# An antibody Fv against a Streptococcus phage envelope protein

## The starting complex

The target is a phage envelope protein from Streptococcus, possibly a single domain of it.

Target sequence: MLKDDIIAAQERFSGNDFPSLVKAYMALGIVTYAINIQIGQAIYVTKDGQKCDLPAYQVEDVKSKSDPSQFLEKLRNHQAKETDFPTFCQDYATNGICRWVVDLVAKTCRYFDLEDKVVYTETIPL

Starting Fv: VH: QVHLVQSGSELKKPGASVKVSCKASGYTFTNNAIKWVRQAPGQGLEWMGWINVYQGRTAYAQGFTGRFVFSLDTSVDTAFLEISSLKTEDTGIYYCATPRYDYKDEDGVIKGVRMVWGRGTLVTVSS VL: QSVLTQPPSASGTPGQSVNISCSGSSSNIGEFNVYWYQQLPGTAPKLLIYRDNKRPSGVPDRFSGSKSDTSASLAISGLRSEDEADYYCATSVEGNTPSLFGGGTKLTVL

Here is the predicted structure of the unmutated complex.
Amino acid sequence: MLKDDIIAAQERFSGNDFPSLVKAYMALGIVTYAINIQIGQAIYVTKDGQKCDLPAYQVEDVKSKSDPSQFLEKLRNHQAKETDFPTFCQDYATNGICRWVVDLVAKTCRYFDLEDKVVYTETIPL
Amino acid sequence: QVHLVQSGSELKKPGASVKVSCKASGYTFTNNAIKWVRQAPGQGLEWMGWINVYQGRTAYAQGFTGRFVFSLDTSVDTAFLEISSLKTEDTGIYYCATPRYDYKDEDGVIKGVRMVWGRGTLVTVSS
Amino acid sequence: QSVLTQPPSASGTPGQSVNISCSGSSSNIGEFNVYWYQQLPGTAPKLLIYRDNKRPSGVPDRFSGSKSDTSASLAISGLRSEDEADYYCATSVEGNTPSLFGGGTKLTVL
Repeated sequence: MLKDDIIAAQERFSGNDFPSLVKAYMALGIVTYAINIQIGQAIYVTKDGQKCDLPAYQVEDVKSKSDPSQFLEKLRNHQAKETDFPTFCQDYATNGICRWVVDLVAKTCRYFDLEDKVVYTETIPL
Repeated sequence: QVHLVQSGSELKKPGASVKVSCKASGYTFTNNAIKWVRQAPGQGLEWMGWINVYQGRTAYAQGFTGRFVFSLDTSVDTAFLEISSLKTEDTGIYYCATPRYDYKDEDGVIKGVRMVWGRGTLVTVSS
Repeated sequence: QSVLTQPPSASGTPGQSVNISCSGSSSNIGEFNVYWYQQLPGTAPKLLIYRDNKRPSGVPDRFSGSKSDTSASLAISGLRSEDEADYYCATSVEGNTPSLFGGGTKLTVL
């Protein structure tokens, strides 16, 4: 099952090995995935359009306005492995980010506010 | 048909403990935070805090640290509130609640929000 | 100390409009989402307004929310006898701390 294969990849590469995790996702045929911390859901989509929903951390609330400068600081702290995933989610929520989408074909990550506007786009080095 | 089913009324003496249950029906605890609310007789609502299904993370409002403990048993989709060393001022109705979201599966964009509430559990503490 | 202040009561006649105020600060209402809850006698609360001014499915459009930097308001137009209830505002505060309720407003329809 695609769900079981995603969970196995997450268990194998959890913590600090994001590049290996992404490669495992690509080997499973995943082309995009989205993390929504208001809902507490991760959604994975394959090349042929199959979807898999998995739990993610759910924050209590997301601030109504985004703060891009503060968000970028928190993003850099997380990339430097200074925070765990729940702390990372809380930091994003307090800076108005409720969702991000990783596009494994375009190799981008887009970060969204509550109005579904892109606050920031980064290129993934893969 | 998403419901939160709470345990029945409790009558306790000061110094005892009580454990209120909140069972999810019509969905599985996979991505929810369960919020707890107290309402003393004739009084307003108070957020007590929440417990997140993710790793059992908790947050307690000021005044609810110590004697109040949230817990989960995800094998039976049930959240619990335990109150130890009961005092007469703990008398009230205890609600559990969780937000529910309507969204498009393709993009995860939220289309609507609602709250699911349990019916409440009356806890009476008297000597 | 209470962070959100509501009048303890409000009243109106059928067909009229009423506003219920919720006073706070720029550090709560100004920066975070405001929610409104309706509690009919003897029942659990019901979410009436989320994210300042949005209605859940099934909530009539005669209920509306608005806010400024330091206060929020729930407006009820076309008042009906079934609107007699307690009304609570709530807002998020500081990051991952739980939300706080206002003290509540008892609405009487005369």

Residues are numbered sequentially along each chain, not by an antibody scheme; those labeled heavy or light are the binder's. All structures and binding effects described here are computed, and none is an experimental measurement.

The Fv sits mainly on target loops. CDR-H1 and CDR-H2 cover the stretch from Pro55 to Glu60, while CDR-H3 lies against Gln38 and Ile39 and reaches Arg99 and Asp116. The light chain hydrogen-bonds to target Glu60 and Asp61 and forms salt bridges with Lys63 and Glu115. Each variant is built on, and compared with, the best design so far, called the incumbent.

## The target's Tyr57–Ser64 loop and its neighbors

The first variant, heavy P99V + heavy I110F + light G95S, ranks level with the starting design. Light Ser95 adds hydrogen bonds to the backbone of target Asp61, Ala93 and Thr94, where glycine only grazed the surface. Heavy Val99 makes no lasting contact, however, and heavy Phe110 keeps target Ile39 but loses Gln38. Gains and losses may cancel, and the edits are not retained.

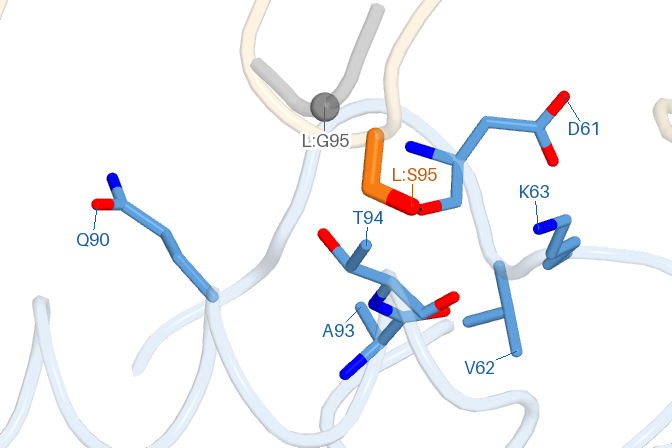
Light G95S near target Asp61, Ala93 and Thr94, with the old side chain gray, the new one orange and target residues blue. These views use one predicted model apiece and draw its polar contacts as dashes; only those that persist from model to model count as bonds in the text.

Heavy N52D is computed to be unfavorable and is dropped. The asparagine packs against target Tyr57 and hydrogen-bonds to the Gln58 backbone, whereas aspartate only brushes Gln58. The salt bridge from heavy Arg57 to target Asp84 also disappears. Aspartate has no side-chain hydrogen-bond donor, and its charge probably suits this already acidic region poorly.

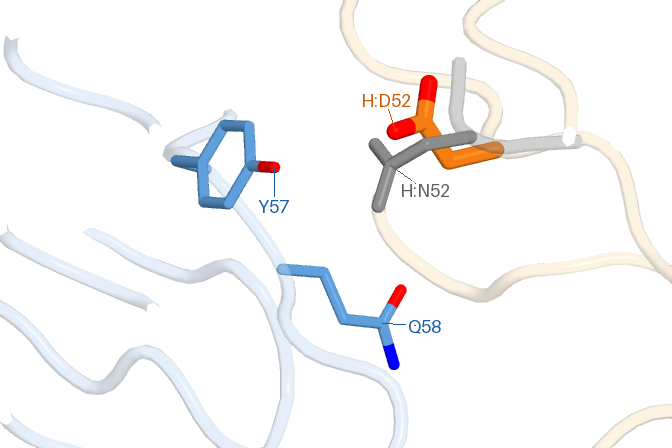
Heavy N52D beside target Tyr57 and Gln58.

With light G95R, predicted binding is essentially unchanged, so the incumbent stays. Arginine reaches beyond glycine to pair with target Asp91 and pack against Thr94. The cost of desolvating and ordering a long charged side chain may offset that gain.

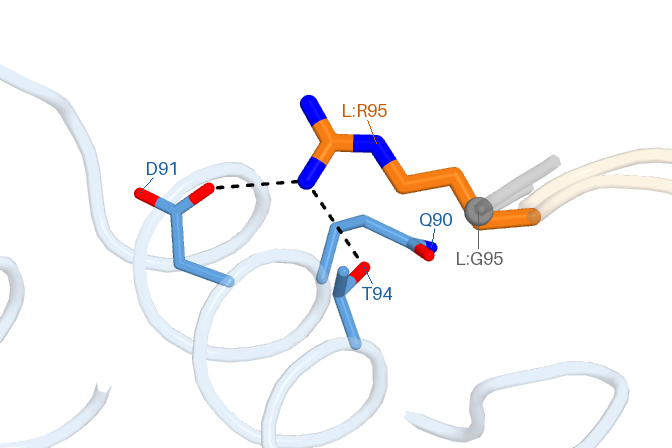
Light G95R with target Gln90, Asp91 and Thr94.

Heavy W50H + heavy Y103N + light E31D likewise ties with the incumbent and is set aside. Heavy His50 preserves the hydrogen bond to target Glu60. Light Asp31 keeps the Lys63 salt bridge and adds backbone hydrogen bonds with Ser64, while heavy Asn103 gives up the tyrosine's packing on Ile39. The conservative edits appear to preserve their roles, though their separate effects are unknown.

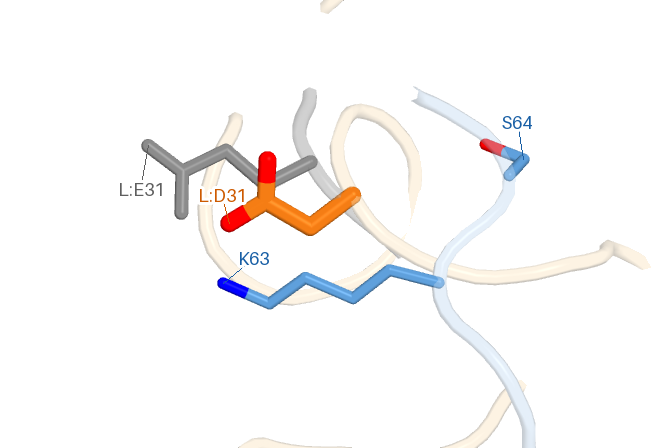
Light E31D next to target Lys63 and Ser64.

The variant heavy Y101K + heavy V109Y + light Y35L performs about as well as the incumbent in silico and is not adopted. The pose shifts: heavy residue 101 moves from target Gln38 and Ile39 to Gln41, and heavy residue 109 from Asp116 to Arg99. Light Leu35, lacking a hydroxyl, loses the tyrosine's hold on Asp61. New contacts from heavy Gln55 to target Tyr57 and Gln58 may compensate.

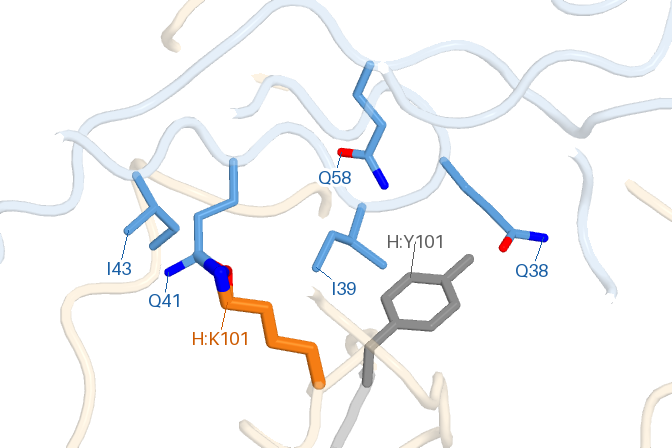
Heavy Y101K among target Gln38, Ile39 and Gln41.

Light S99T is predicted to be neutral, and serine stays. Threonine largely loses serine's hydrogen bonding to target Glu60, while light Glu31 gains a backbone bond with Ser64. The serine's bonds therefore seem dispensable or readily replaced.

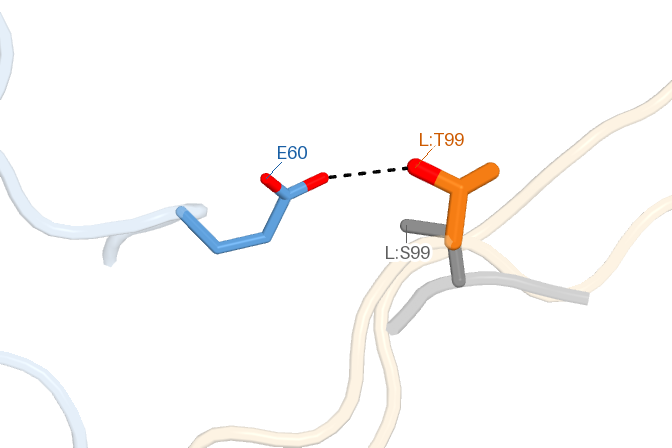
Light S99T beside target Glu60.

## The target's Asp53–Pro55 strand and the flanking loops

Heavy T30W + heavy W50R + heavy N52H leaves the ranking about where it was and is not kept. Heavy Trp30 packs on target Leu54 and Pro55, which threonine scarcely reached, and heavy Arg50 turns the Glu60 hydrogen bond into a salt bridge. Heavy His52, which can donate a hydrogen bond, retains the link to the Gln58 backbone. Lost contacts with target Asp84, Phe85 and Pro86 may balance these additions.

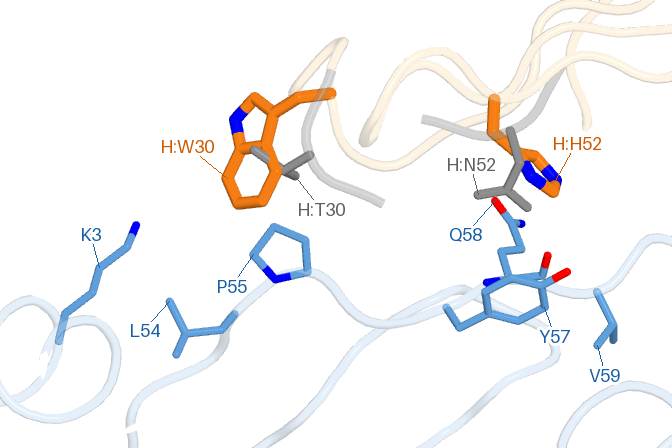
Heavy N52H and heavy T30W near target Leu54, Pro55, Tyr57 and Gln58.

Heavy N31K is predicted to stabilize the complex and becomes the incumbent. Asparagine packed only on target Pro55. Lysine keeps that contact, lies along Gln41 and forms a salt bridge with Asp53, so its length and positive charge probably both contribute. Nearby, heavy Trp50 exchanges its Glu60 hydrogen bond for packing on Gln58 and Val59.

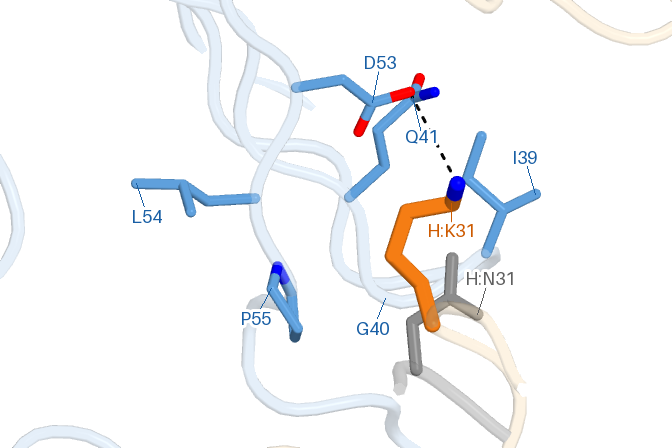
Heavy N31K with target Gln41, Asp53 and Pro55.

Heavy R57S + heavy Y101H + heavy E106K underperforms this incumbent in silico and is discarded. Heavy Ser57 still touches target Tyr57 but loses Pro86 and the Asp84 salt bridge. Heavy His101 holds Gln38 and Ile39 without the hydrogen bond that tyrosine makes to Gln58 in the incumbent. The charge reversal at heavy residue 106 removes a salt bridge with target Lys51. Any of these losses could contribute.

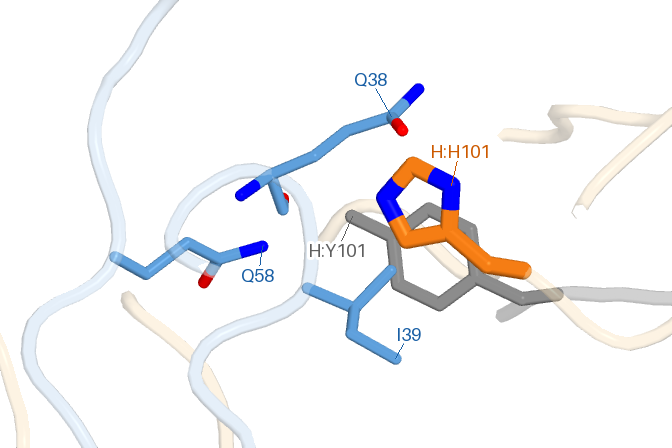
Heavy Y101H near target Gln38, Ile39 and Gln58.

Predicted binding is also weaker for heavy K35L + heavy Y101P + heavy Y103H, leaving the incumbent in place. Heavy residue 35 remains marginal to target Glu60, but neither heavy Pro101 nor His103 keeps a steady contact, whereas both tyrosines packed on Ile39. The pose shifts and heavy Lys31 parts from Asp53. Removing both tyrosines and constraining the backbone with proline may unseat CDR-H3.

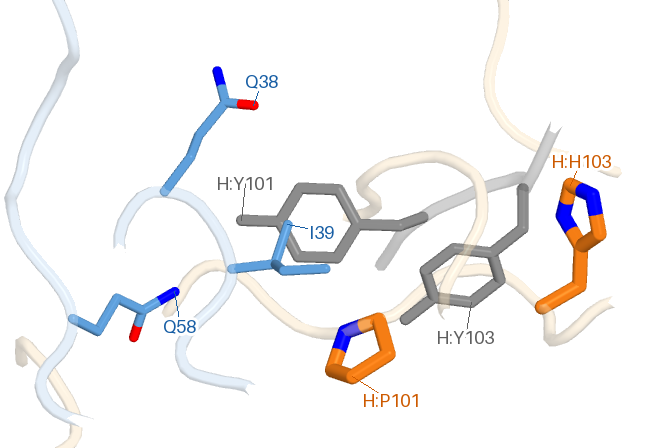
Heavy Y101P and heavy Y103H by target Gln38, Ile39 and Gln58.

Heavy Y54R ranks worse, so tyrosine remains. Its ring packs on target Ala56, Tyr57 and Phe85. Arginine instead contacts Pro55, the Gly40 backbone and Asp53, and heavy Ala33 loses its backbone bond to Gln58. The new salt bridge apparently cannot replace the aromatic packing, perhaps because heavy Lys31 already pairs with Asp53 in the incumbent.

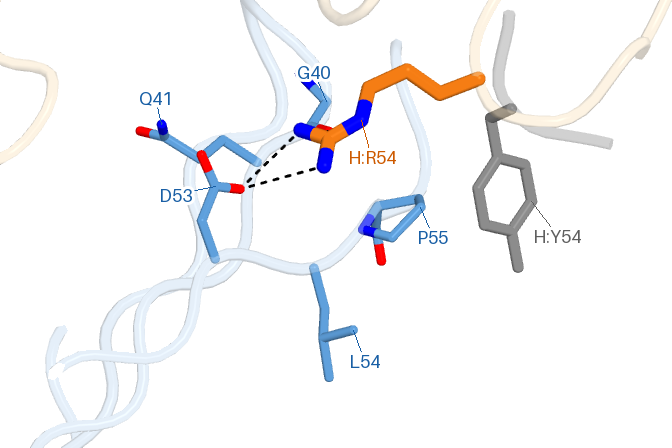
Heavy Y54R near target Gly40, Asp53 and Pro55, with the old binder laid onto the new pose.

## CDR-H3 and the target's Ala34–Ile43 segment

Heavy G108L + light F32Y + light S92G is computed to be favorable, and all three edits pass into the new incumbent. Heavy Leu108 keeps glycine's backbone hydrogen bond to target Asn36 and adds packing across the strand residues Ala34 to Asn36 and Gln41 to Ile43. Light Tyr32 rests on Lys63, which phenylalanine no longer held steadily in the previous incumbent, while light Gly92 gives up serine's contacts with Asp61. Covering the largely nonpolar strand surface is a plausible source of the gain, but no variant isolates it.

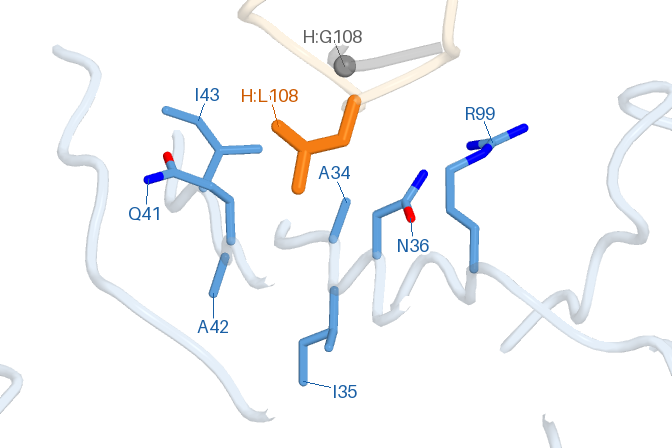
Heavy G108L against target Ala34, Ile35, Asn36, Gln41, Ala42 and Ile43.

Heavy Y103W + heavy L108P + light S99Y ranks far worse and is rejected. The variant yields no reliable pose, so contacts cannot explain the result. Proline lacks a backbone NH and might disrupt the bond to target Asn36 along with leucine's packing. The larger side chains near Ile39 and Glu60 could equally cause crowding.

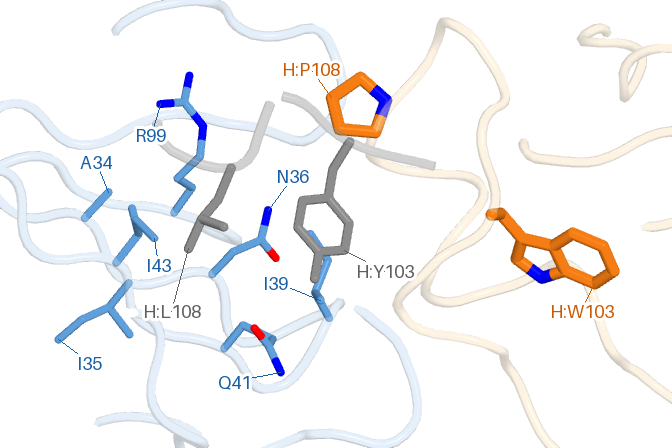
Heavy L108P and heavy Y103W near target Asn36, Ile39 and Ile43, with the variant laid onto the earlier design's pose.

Heavy Y101F makes no clear difference to predicted binding, and the incumbent stands. Phenylalanine loses the hydrogen bond to target Gln38 but still packs on Gln38 and Ile39, suggesting that the hydroxyl contributes little.

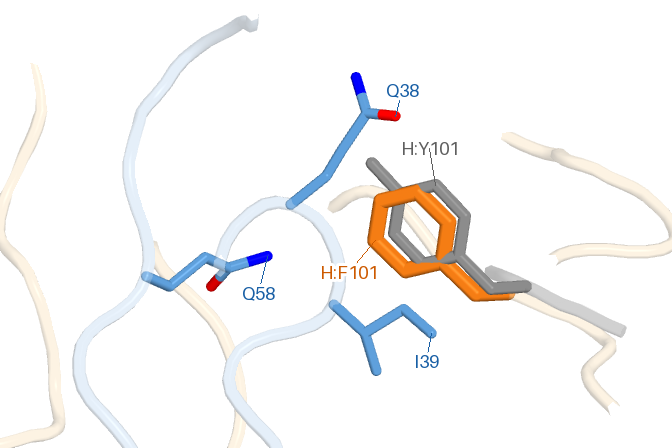
Heavy Y101F beside target Gln38, Ile39 and Gln58.

## The final complex

The best design carries heavy N31K + heavy G108L + light F32Y + light S92G. It ranks far better than the starting Fv, and its interface is predicted with confidence.

Final Fv: VH: QVHLVQSGSELKKPGASVKVSCKASGYTFTKNAIKWVRQAPGQGLEWMGWINVYQGRTAYAQGFTGRFVFSLDTSVDTAFLEISSLKTEDTGIYYCATPRYDYKDEDLVIKGVRMVWGRGTLVTVSS VL: QSVLTQPPSASGTPGQSVNISCSGSSSNIGEYNVYWYQQLPGTAPKLLIYRDNKRPSGVPDRFSGSKSDTSASLAISGLRSEDEADYYCATGVEGNTPSLFGGGTKLTVL

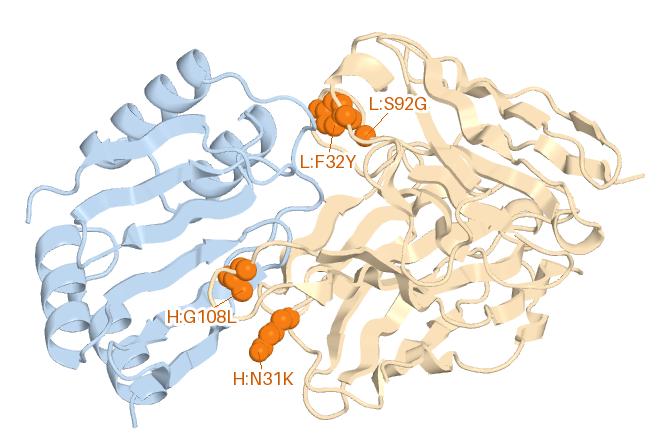
The whole final complex, with the target pale blue, the binder pale orange and side chains that differ from the start as orange spheres.

## What the target wants from a binder

The predictions favor a long, positive side chain at heavy 31 to reach target Asp53, and an aromatic at heavy 54 over Pro55 and Ala56. At heavy 52, they favor an uncharged hydrogen-bond donor facing Gln58. In CDR-H3, the preferred design places leucine at heavy 108 on the target strands, its backbone bonded to Asn36, and aromatics at heavy 101 and 103 against Ile39. Its light chain offers Asn33 and Tyr35 to target Asp61, an acid at position 31 and tyrosine at 32 to Lys63, and Arg51 and Lys54 to Glu115.

The predictions disfavor aspartate at heavy 52 and arginine at heavy 54. On evidence from combined edits only, they also argue against proline at heavy 101 or 108 and against removing the charge pairing of heavy Arg57 and Glu106 together. Extra polar contacts from light 95 bring no computed benefit, so a new hydrogen bond or salt bridge is not in itself a sign of a better design.